# Minibinder interface with a bacterial nuclear transport factor 2 family protein

The starting design was an 85-residue helical minibinder that lay against its target, a bacterial nuclear transport factor 2 family protein, mainly through helix 3.

Target sequence: MKKLVHRWFDVWRKGNFQDIPVTDDFKHTSPYGTIEGKKEYLEVVEANREKFLGHTFEIHDEIYAENKGCIRYTARKDDFFLEVTEWHYLGDGGITEIVSYYNIEERRIDL

Starting binder sequence: MNRREKIEAFREFVEALEDLAVYYFENGNVTEDGLDEPSRDAMIEDVDAIADKYLEAEGIDNPWFAFHLQHRAIQAVLRIIRALR

Backbone model:
């Protein structure tokens, strides 16, 4: 589990987003909502590539079980920072689900 | 931005998404799930431009907000196309 999680963070540090170690049915949940599918997730990540590049990810705590991990980290770029607690779940051949918790600064998306 | 300006920016954003959905319903290759892959890829680029205009108007530079806004906007366009079908 730990190797997959650290590979996930290495991808985000380097910006080689197509290399995320996730399953085809990957699901990503955050305070803003859920994205279902690896392809759908990568479509919007790549659309925002320039906004995502240049972040550092400082891991503070990590806890692993056989099929899951919980990571507490800070993402930073310039004056922006985000404190995150994040669950990663092992599927068949990669991470199958991520559930991310962070403050949204009272901003919501209701479309 | 004052309250009126925020409402106008959001209205323009929503109207642009609605117009985009109509455009792709009429000119794209509509499928059971929304659009075929080439039409979907083109639509995503157009949504990106519309969302970036709204983000700029609001002064939003949070990439996690931008990422989810674009996803919600893509889903809104596809939902309208499916409803028109």
């Amino acid at each position: 589990m730990k190797k997959l999680v650290h590979r996930w963070f290495d991808v985000w540090r380097k910006g080689n987003f197509q290399d995320i170690p996730v399953t085809d049915d990957f699901k990503h949940t955050s305070p803003y909502g859920t994205i279902e599918g690896k392809k759908e997730y990568l479509e919007v990540v790549e659309a925002n590539r320039e906004k995502f590049l240049g972040h550092t990810f400082e891991i503070h705590d990590e806890i692993y079980a056989e099929n899951k991990g919980c990571i507490r980290y800070t993402a930073r770029k310039d004056d922006f920072f985000l404190e995150v607690t994040e669950w990663h779940y092992l599927g068949d051949g990669g991470i199958t689900e991520i559930v991310s918790y962070y403050n949204i600064e009272e901003r919501r998306i209701d479309l | 931005m004052n309250r009126r300006e925020k409402i106008e920016a959001f209205r323009e954003f929503v109207e642009a998404l609605e117009d985009l959905a109509v455009y792709y319903f009429e000119n794209g290759n509509v499928t059971e799930d929304g659009l075929d892959e080439p039409s979907r890829d083109a639509m995503i680029e157009d949504v990106d431009a519309i969302a970036d205009k709204y983000l700029e108007a609001e002064g939003i530079d949070n990439p996690w907000f931008a990422f989810h806004l674009q996803h919600r906007a893509i889903q809104a366009v596809l939902r309208i196309i499916r409803a028109l079908r």

On binder helix 3, Trp64 sat among target Phe52, His55, Ala75, Phe80 and Leu82, while binder Phe67 covered a neighboring hydrophobic patch. Binder helix 2 formed salt bridges with target Lys39, Glu43 and Lys51, and helix 1 rested against Leu111 at the end of the target's C-terminal tail.

All structures and effects here were computed, not measured, with each effect taken from a comparison of predicted interfaces. Every variant was built from and compared with the best design up to that point, called the reference. Edits always refer to binder positions.

## Along the target helix from Lys39 to Phe52

P63F was predicted to impair binding. Binder Pro63 had nestled against target Lys51 and Phe52, and with phenylalanine there the binder could not be placed reliably. Proline is compact and suits the first turn of a helix, so a bulky aromatic ring may have crowded the target or loosened the start of helix 3.

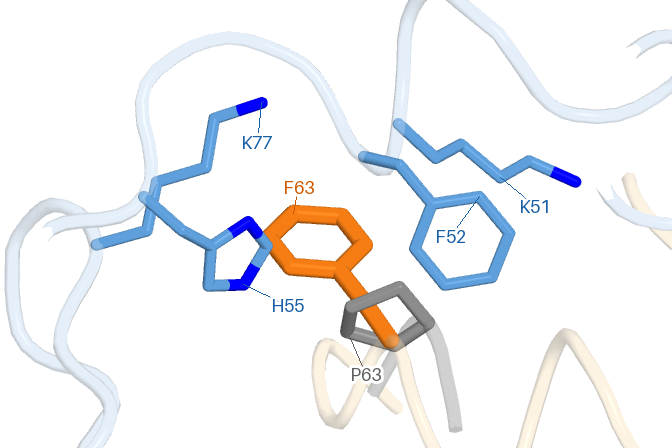
P63F is shown with the old side chain in gray, the new one in orange, and target Lys51, Phe52, His55 and Lys77 in blue. Only one of the repeated predictions is pictured each time, with dashes for its possible hydrogen bonds; the text follows the consensus of the predictions, so the two can differ.

With R40N, computed binding went down. Binder Arg40, on helix 2, had formed a salt bridge with target Glu43. Asparagine is shorter and neutral, so loss of that charge pair was a plausible cause, although the variant's position on the target was too uncertain to confirm it.

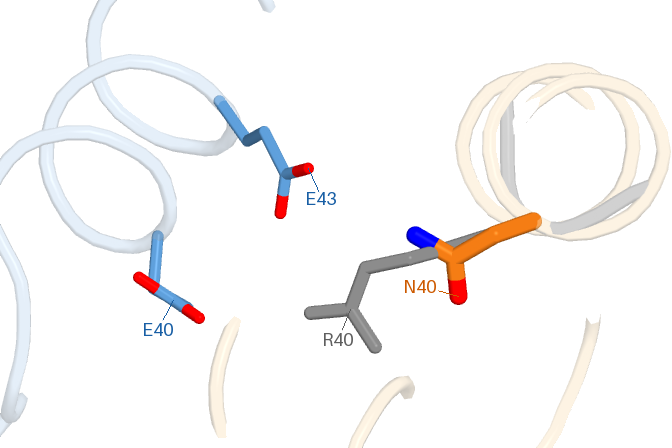
R40N is shown near target Glu40 and Glu43, with the variant laid onto the earlier design's pose.

## The target's tail and Tyr32

F10R was predicted to improve binding greatly. On binder helix 1, Phe10 had leaned on target Leu111, whereas arginine made a salt bridge with target Asp110 and a hydrogen bond to its backbone. A long, positive hydrogen-bond donor probably suited this acidic end of the chain better than a ring did. Elsewhere, binder His68 settled against target Ser30, binder Ala66 left target Lys51, and binder Arg40 came near the like-charged target Lys39. F10R was carried forward in the new reference.

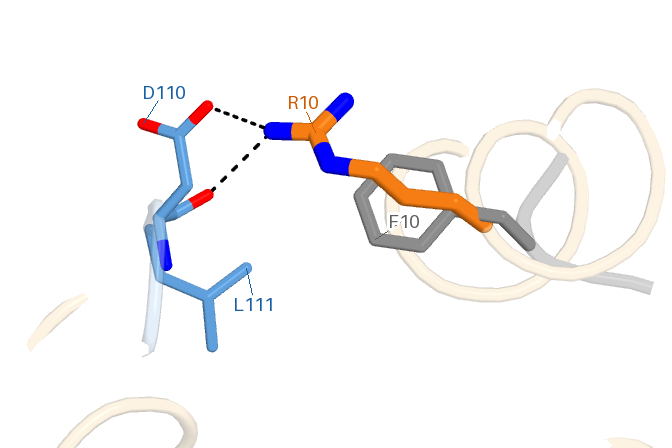
F10R is shown beside target Asp110 and Leu111.

A73S sent computed binding sharply down. Alanine and serine at this helix 3 position both only grazed target Leu111, so the local contacts did not explain the drop. Binder Arg10 did lose its salt bridge with target Asp110, and serine favors helices less than alanine does, which left an indirect effect possible.

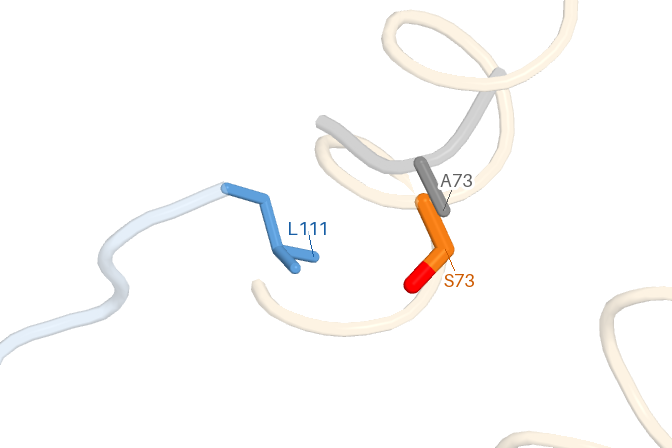
A73S is shown next to target Leu111.

The L69K+A73K variant was predicted to bind much worse. Binder Leu69 had made hydrophobic contact with target Ile109, and binder Ala73 had lain at the edge of target Leu111. No dependable arrangement of the complex emerged with the lysines. Charged groups were probably a poor match for these nonpolar target side chains, but the effects of the two edits could not be separated.

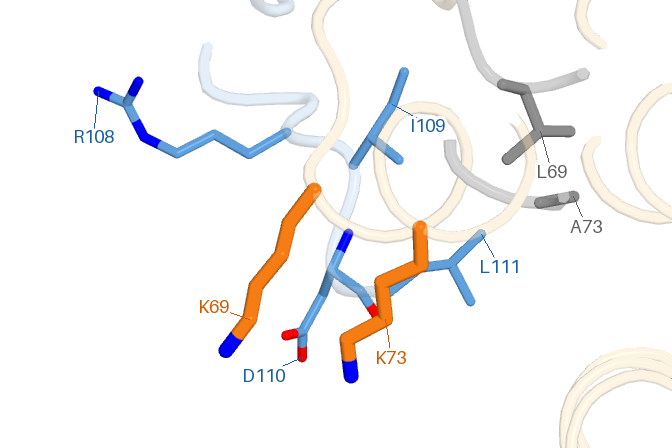
L69K+A73K is shown with target Arg108, Ile109, Asp110 and Leu111, with the variant laid onto the earlier design's pose.

F65V was predicted to be very harmful. The ring of binder Phe65, on helix 3, had spanned target Tyr32, Arg107 and Ile109, and the valine variant had no clear docking position. Valine was probably too short to bridge the Tyr32 loop and the tail, and its branching close to the backbone is also unfavorable in a helix.

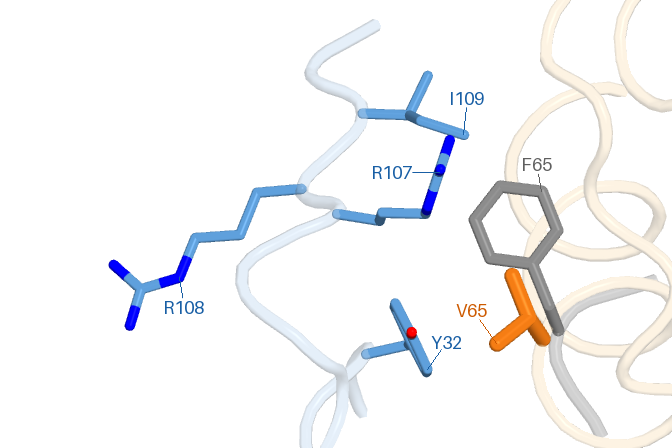
F65V is shown among target Tyr32, Arg107, Arg108 and Ile109.

Computed binding went down with R72K. Binder Arg72, further along helix 3, had hydrogen-bonded to the backbone of target Tyr32 and Ile109 while lying against Ile109 and Leu111. Lysine kept the Tyr32 bond and the nonpolar contact with Ile109 but gave up the rest, and the salt bridge from binder Arg10 to target Asp110 also went. Since the charge was unchanged, the likely shortfall was that lysine's single amino group could not span separate backbone sites as arginine's broad head had.

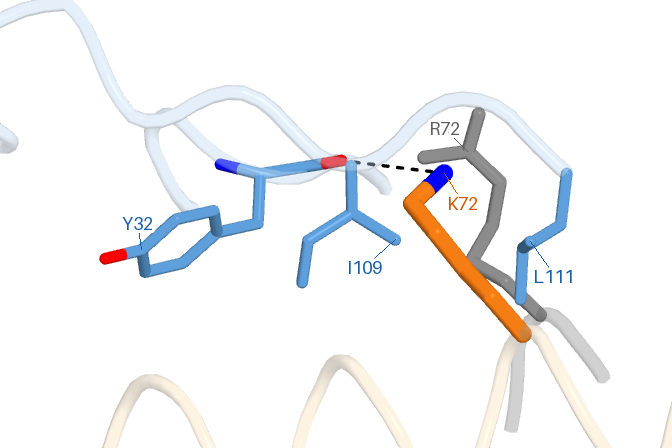
R72K is shown with target Tyr32, Ile109 and Leu111.

## The patch around target Ile35 and Val44

H71W+A73D was predicted to impair binding severely. Binder His71 had rested on target Ile35 and Val44, with binder Ala73 near target Leu111, and the variant could not be positioned with any certainty. Tryptophan may have been too large for the histidine's space, or aspartate may have been unwelcome near the acidic end of the target. Either edit could have been responsible.

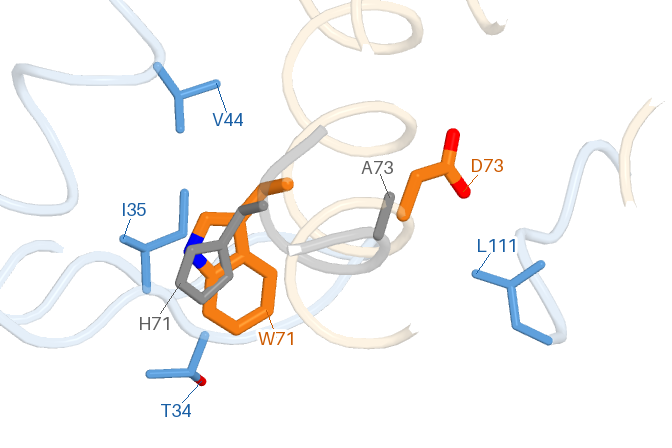
H71W+A73D is shown with target Thr34, Ile35, Val44 and Leu111.

With F67K, the design was predicted to bind far worse. In the reference, binder Phe67 covered target Ile35, Tyr41, Val44 and Phe52. Lysine still touched Ile35 and Val44, but it left the aromatic residues and paired with target Glu40. The whole binder shifted, and its Glu37 and Arg40 lost their salt bridges to target Lys39 and Glu43. The new charge pair apparently could not make up for the lost hydrophobic packing and the displacement.

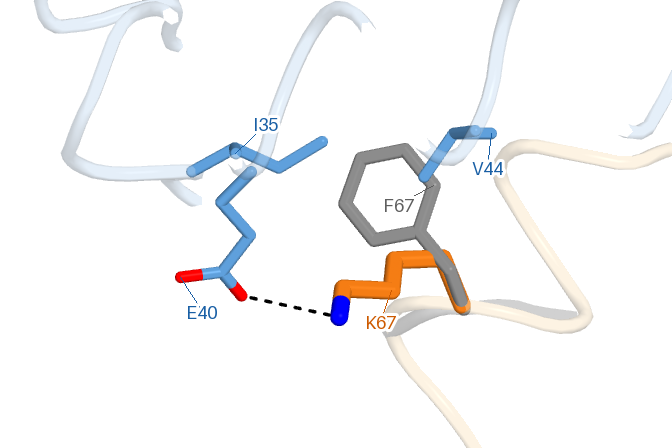
F67K is shown with target Ile35, Glu40 and Val44, with the old binder laid onto the new pose.

## The flanks at the target's tail and Lys51

R10V brought computed binding steeply down. Binder Arg10 had held both the side chain and the backbone of target Asp110, while valine made no lasting contact with the target. Binder Ile60 and Phe65 also came away from target Arg107, suggesting that the hold on the tail had loosened beyond the edited site.

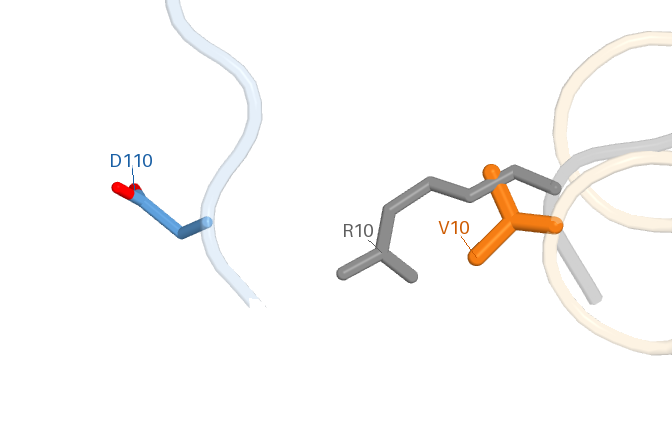
R10V is shown near target Asp110.

P63A+F65W was predicted to be strongly harmful. Binder Ala63 kept proline's contacts with target Lys51 and Phe52 and added a backbone-to-backbone hydrogen bond with Lys51. Binder Trp65 stayed on target Arg107 but exchanged Tyr32 and Ile109 for Asp79 and Phe80, and binder Arg10 lost its salt bridge. The larger ring may not have fitted the phenylalanine's site, though neither edit was tested alone.

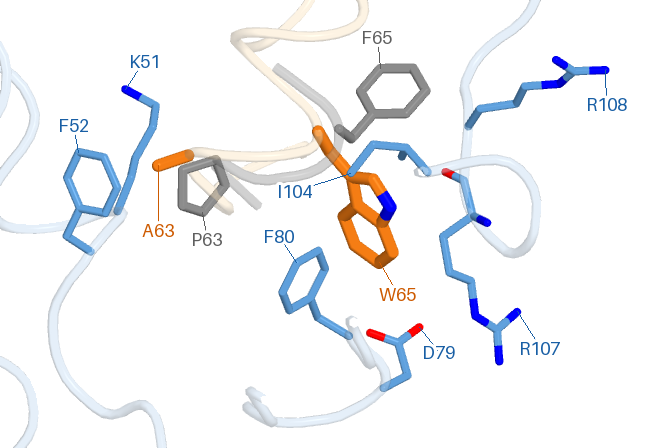
P63A+F65W is shown with target Lys51, Phe52, Asp79, Phe80, Ile104, Arg107 and Arg108, with the old binder laid onto the new pose.

R10P left computed binding about the same. Like valine, proline gave up arginine's bonds to target Asp110 and found no stable partner. Here, however, binder Lys6 took over the salt bridge to Asp110, even as binder Glu8 brought a like charge close to it. That replacement may explain the difference from valine, and it suggested that a polar link from helix 1 to the tail mattered more than which residue supplied it. The reference kept Arg10.

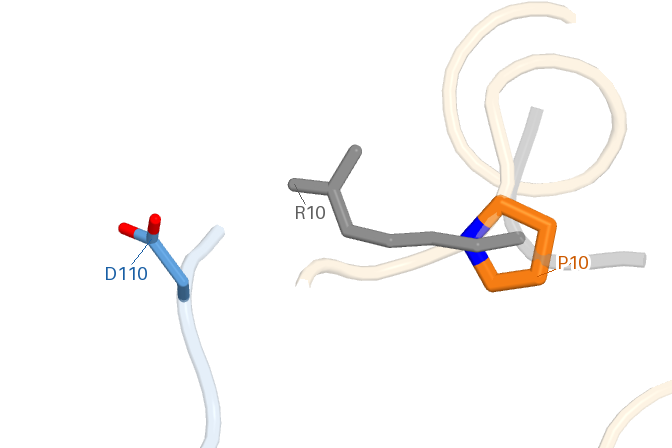
R10P is shown near target Asp110.

R79F was predicted to be harmless, with no real gain, and was not retained. Binder Arg79, late in helix 3, had only brushed target Leu111, and phenylalanine made no consistent contact. In this reference there seemed to be little at that position to lose.

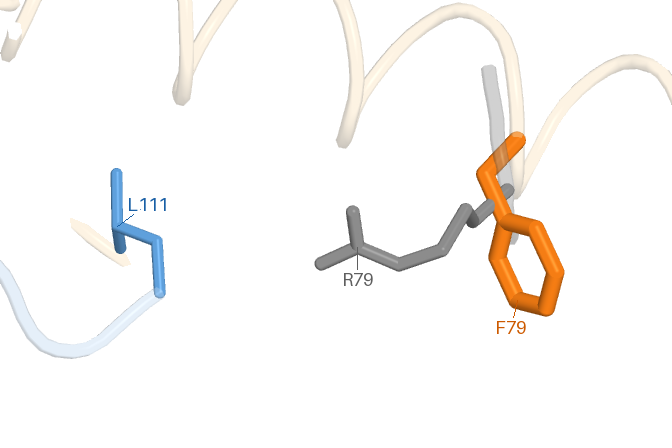
R79F is shown with target Leu111.

## Binder helix 3, from the hydrophobic patch to the tail

Computed binding went up with F67M. Methionine kept the phenylalanine's contacts with target Tyr41, Val44 and Phe52, and touched Val45 in place of Ile35. Binder Asp61 gained a salt bridge with target Lys51, while binder His71 drew away from target Val44. Taken with the lysine result, this suggested that the patch favored a nonpolar side chain but did not require a ring, and that a flexible one could follow its shape more closely. F67M joined F10R in the reference.

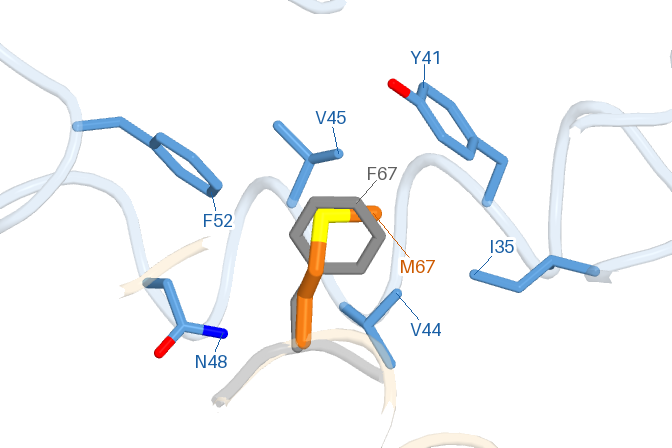
F67M is shown among target Ile35, Tyr41, Val44, Val45, Asn48 and Phe52.

A76K made essentially no difference to predicted binding. Binder Ala76 had no regular partner on the target, and the longer lysine reached target Leu111. Meanwhile, binder Leu17 lost its contact with Leu111, and binder Asp61 lost its salt bridge to target Lys51. The gain and losses may have cancelled, and the edit was not kept.

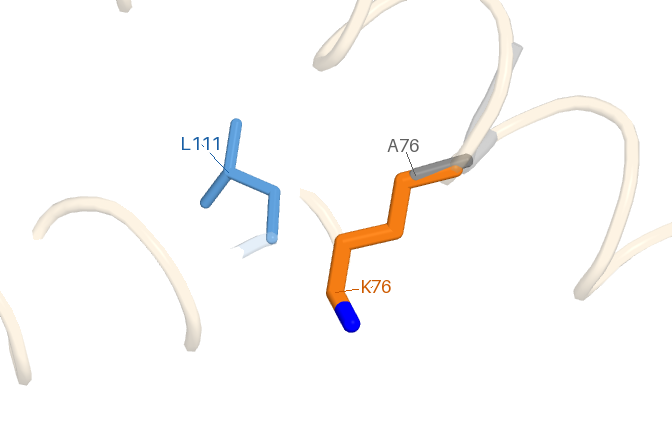
A76K is shown beside target Leu111.

F65Y was predicted to be neutral. Tyrosine lay against target Tyr32, Arg107 and Ile109 just as phenylalanine had, and its hydroxyl added no evident bond. Alongside the variants carrying valine and tryptophan, this pointed to a single aromatic ring as a good fit for the site. Binder Phe65 stayed in the reference.

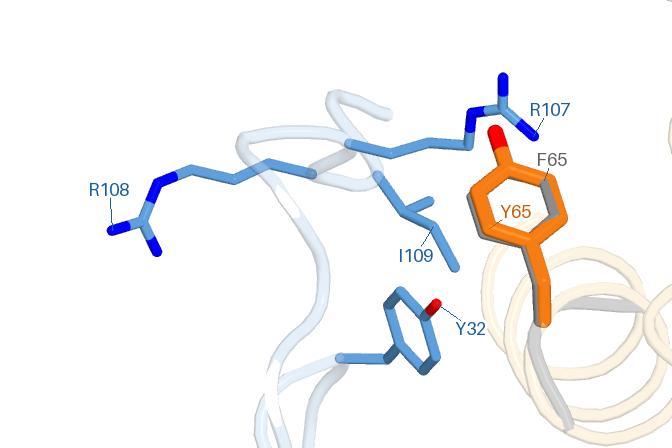
F65Y is shown among target Tyr32, Arg107, Arg108 and Ile109.

I44A+R72Q was predicted to improve binding. Binder position 44, on helix 2, only skimmed target Glu43 before and after. Binder Gln72 kept arginine's hydrogen bond to the target Tyr32 backbone and its contacts with Ile109 and Leu111, but bonded to the backbone of Asp110 and Leu111 in place of Ile109. Binder Arg10 and Arg79 gained hydrogen bonds to the backbone of target Ile109 and Leu111, respectively.

This richer network along the tail may have outweighed the costs: binder Arg10 lost its salt bridge, binder Leu17 left target Leu111, and binder Asp41 approached the like-charged target Glu43. Neither edit was isolated, so the gain belonged to the pair, and both entered the reference.

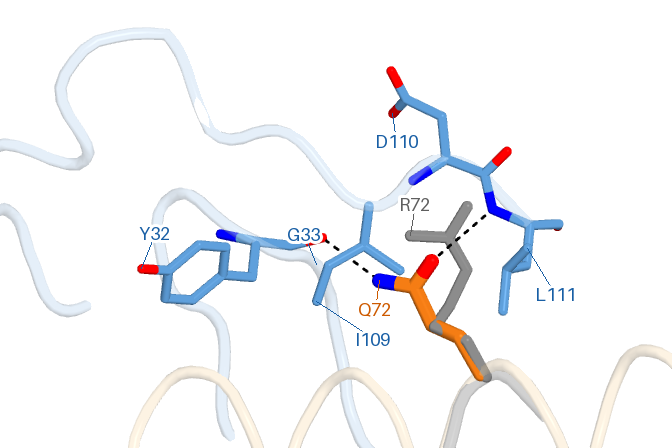
R72Q is shown with target Tyr32, Gly33, Ile109, Asp110 and Leu111.

## The target's strands and aromatic pocket

The R10L+H68M variant was predicted to bind worse. Binder Leu10 stayed clear of the target, whereas arginine had bonded to the backbone of target Ile109 and Asp110. Binder His68 had hydrogen-bonded to target Ser30 and touched Tyr32 and Ile35; methionine stretched along target Tyr32, Gly33, Thr34 and Ile35 without that bond. Binder Phe13 and Phe65 also lost touch with target Leu111 and Arg107, respectively. Both edits removed hydrogen bonds, and either loss could have contributed.

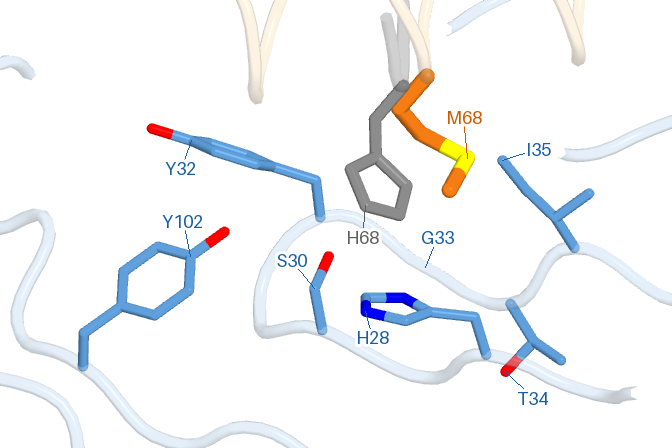
H68M is shown with target His28, Ser30, Tyr32, Gly33, Thr34, Ile35 and Tyr102.

R10L+W64F lowered computed binding. Binder Leu10 again lacked the bonds to the tail. Binder Phe64 remained against target Phe52, His55, Phe80 and Leu82 but fell short of Phe57 and Ala75, which tryptophan had reached. The smaller ring probably filled the pocket less completely. Because this variant and the previous one shared R10L, however, neither established the cost of its helix 3 edit.

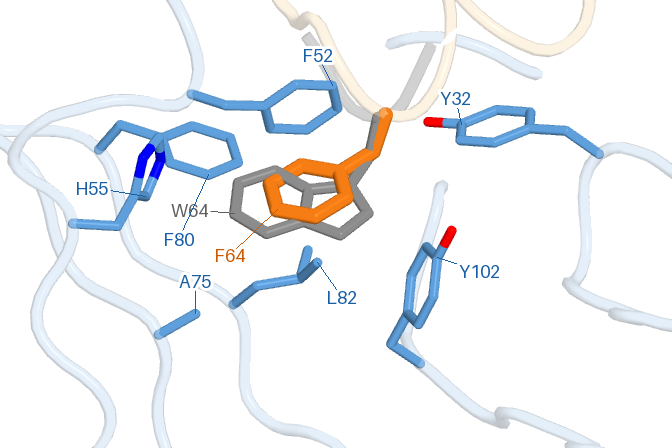
W64F is shown with target Tyr32, Phe52, His55, Ala75, Phe80, Leu82 and Tyr102.

## The whole interface

The best design overall carried F10R+I44A+F67M+R72Q. It was predicted to bind far better than the starting design, and its interface was modelled with confidence.

Final binder sequence: MNRREKIEARREFVEALEDLAVYYFENGNVTEDGLDEPSRDAMAEDVDAIADKYLEAEGIDNPWFAMHLQHQAIQAVLRIIRALR

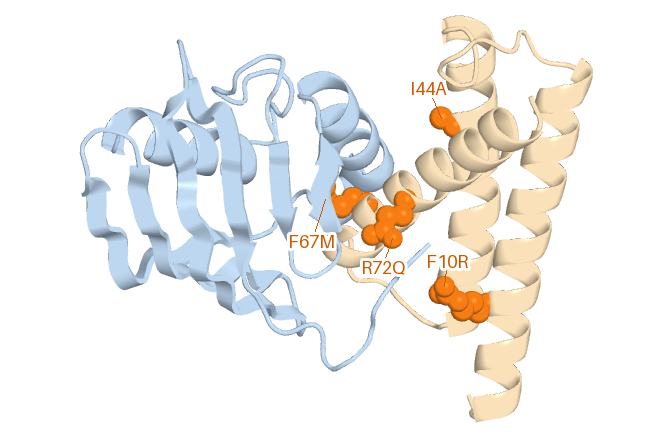
The final complex is shown with the target in pale blue, the binder in pale orange, and the side chains that differ from the start as orange spheres.

The predictions favored an interface carried by binder helix 3, with nonpolar side chains matched to each site. Compact Pro63 sat against target Lys51 and Phe52, and large Trp64 filled the pocket reaching target Phe57 and Ala75. Binder position 65 did best with phenylalanine or tyrosine, position 67 with flexible, hydrophobic methionine, and Leu69 covered target Ile109. Beside them, binder His68 and Gln70 supplied hydrogen bonds to target Ser30 and Asn48. Support for binder positions 64, 68, 69 and 71 came only from paired edits, and position 70 was never varied.

Around this core, the predictions favored hydrogen-bond donors able to reach the backbone of the target's tail, namely binder Arg10 and Gln72, the latter tested only with Ala44. They also favored keeping binder Arg40 opposite target Glu43, and alanine at binder position 73. They weighed against charges facing the hydrophobic surfaces, a bulky ring at binder position 63, a small branched residue at 65, and leaving helix 1 without a polar link to the target's tail.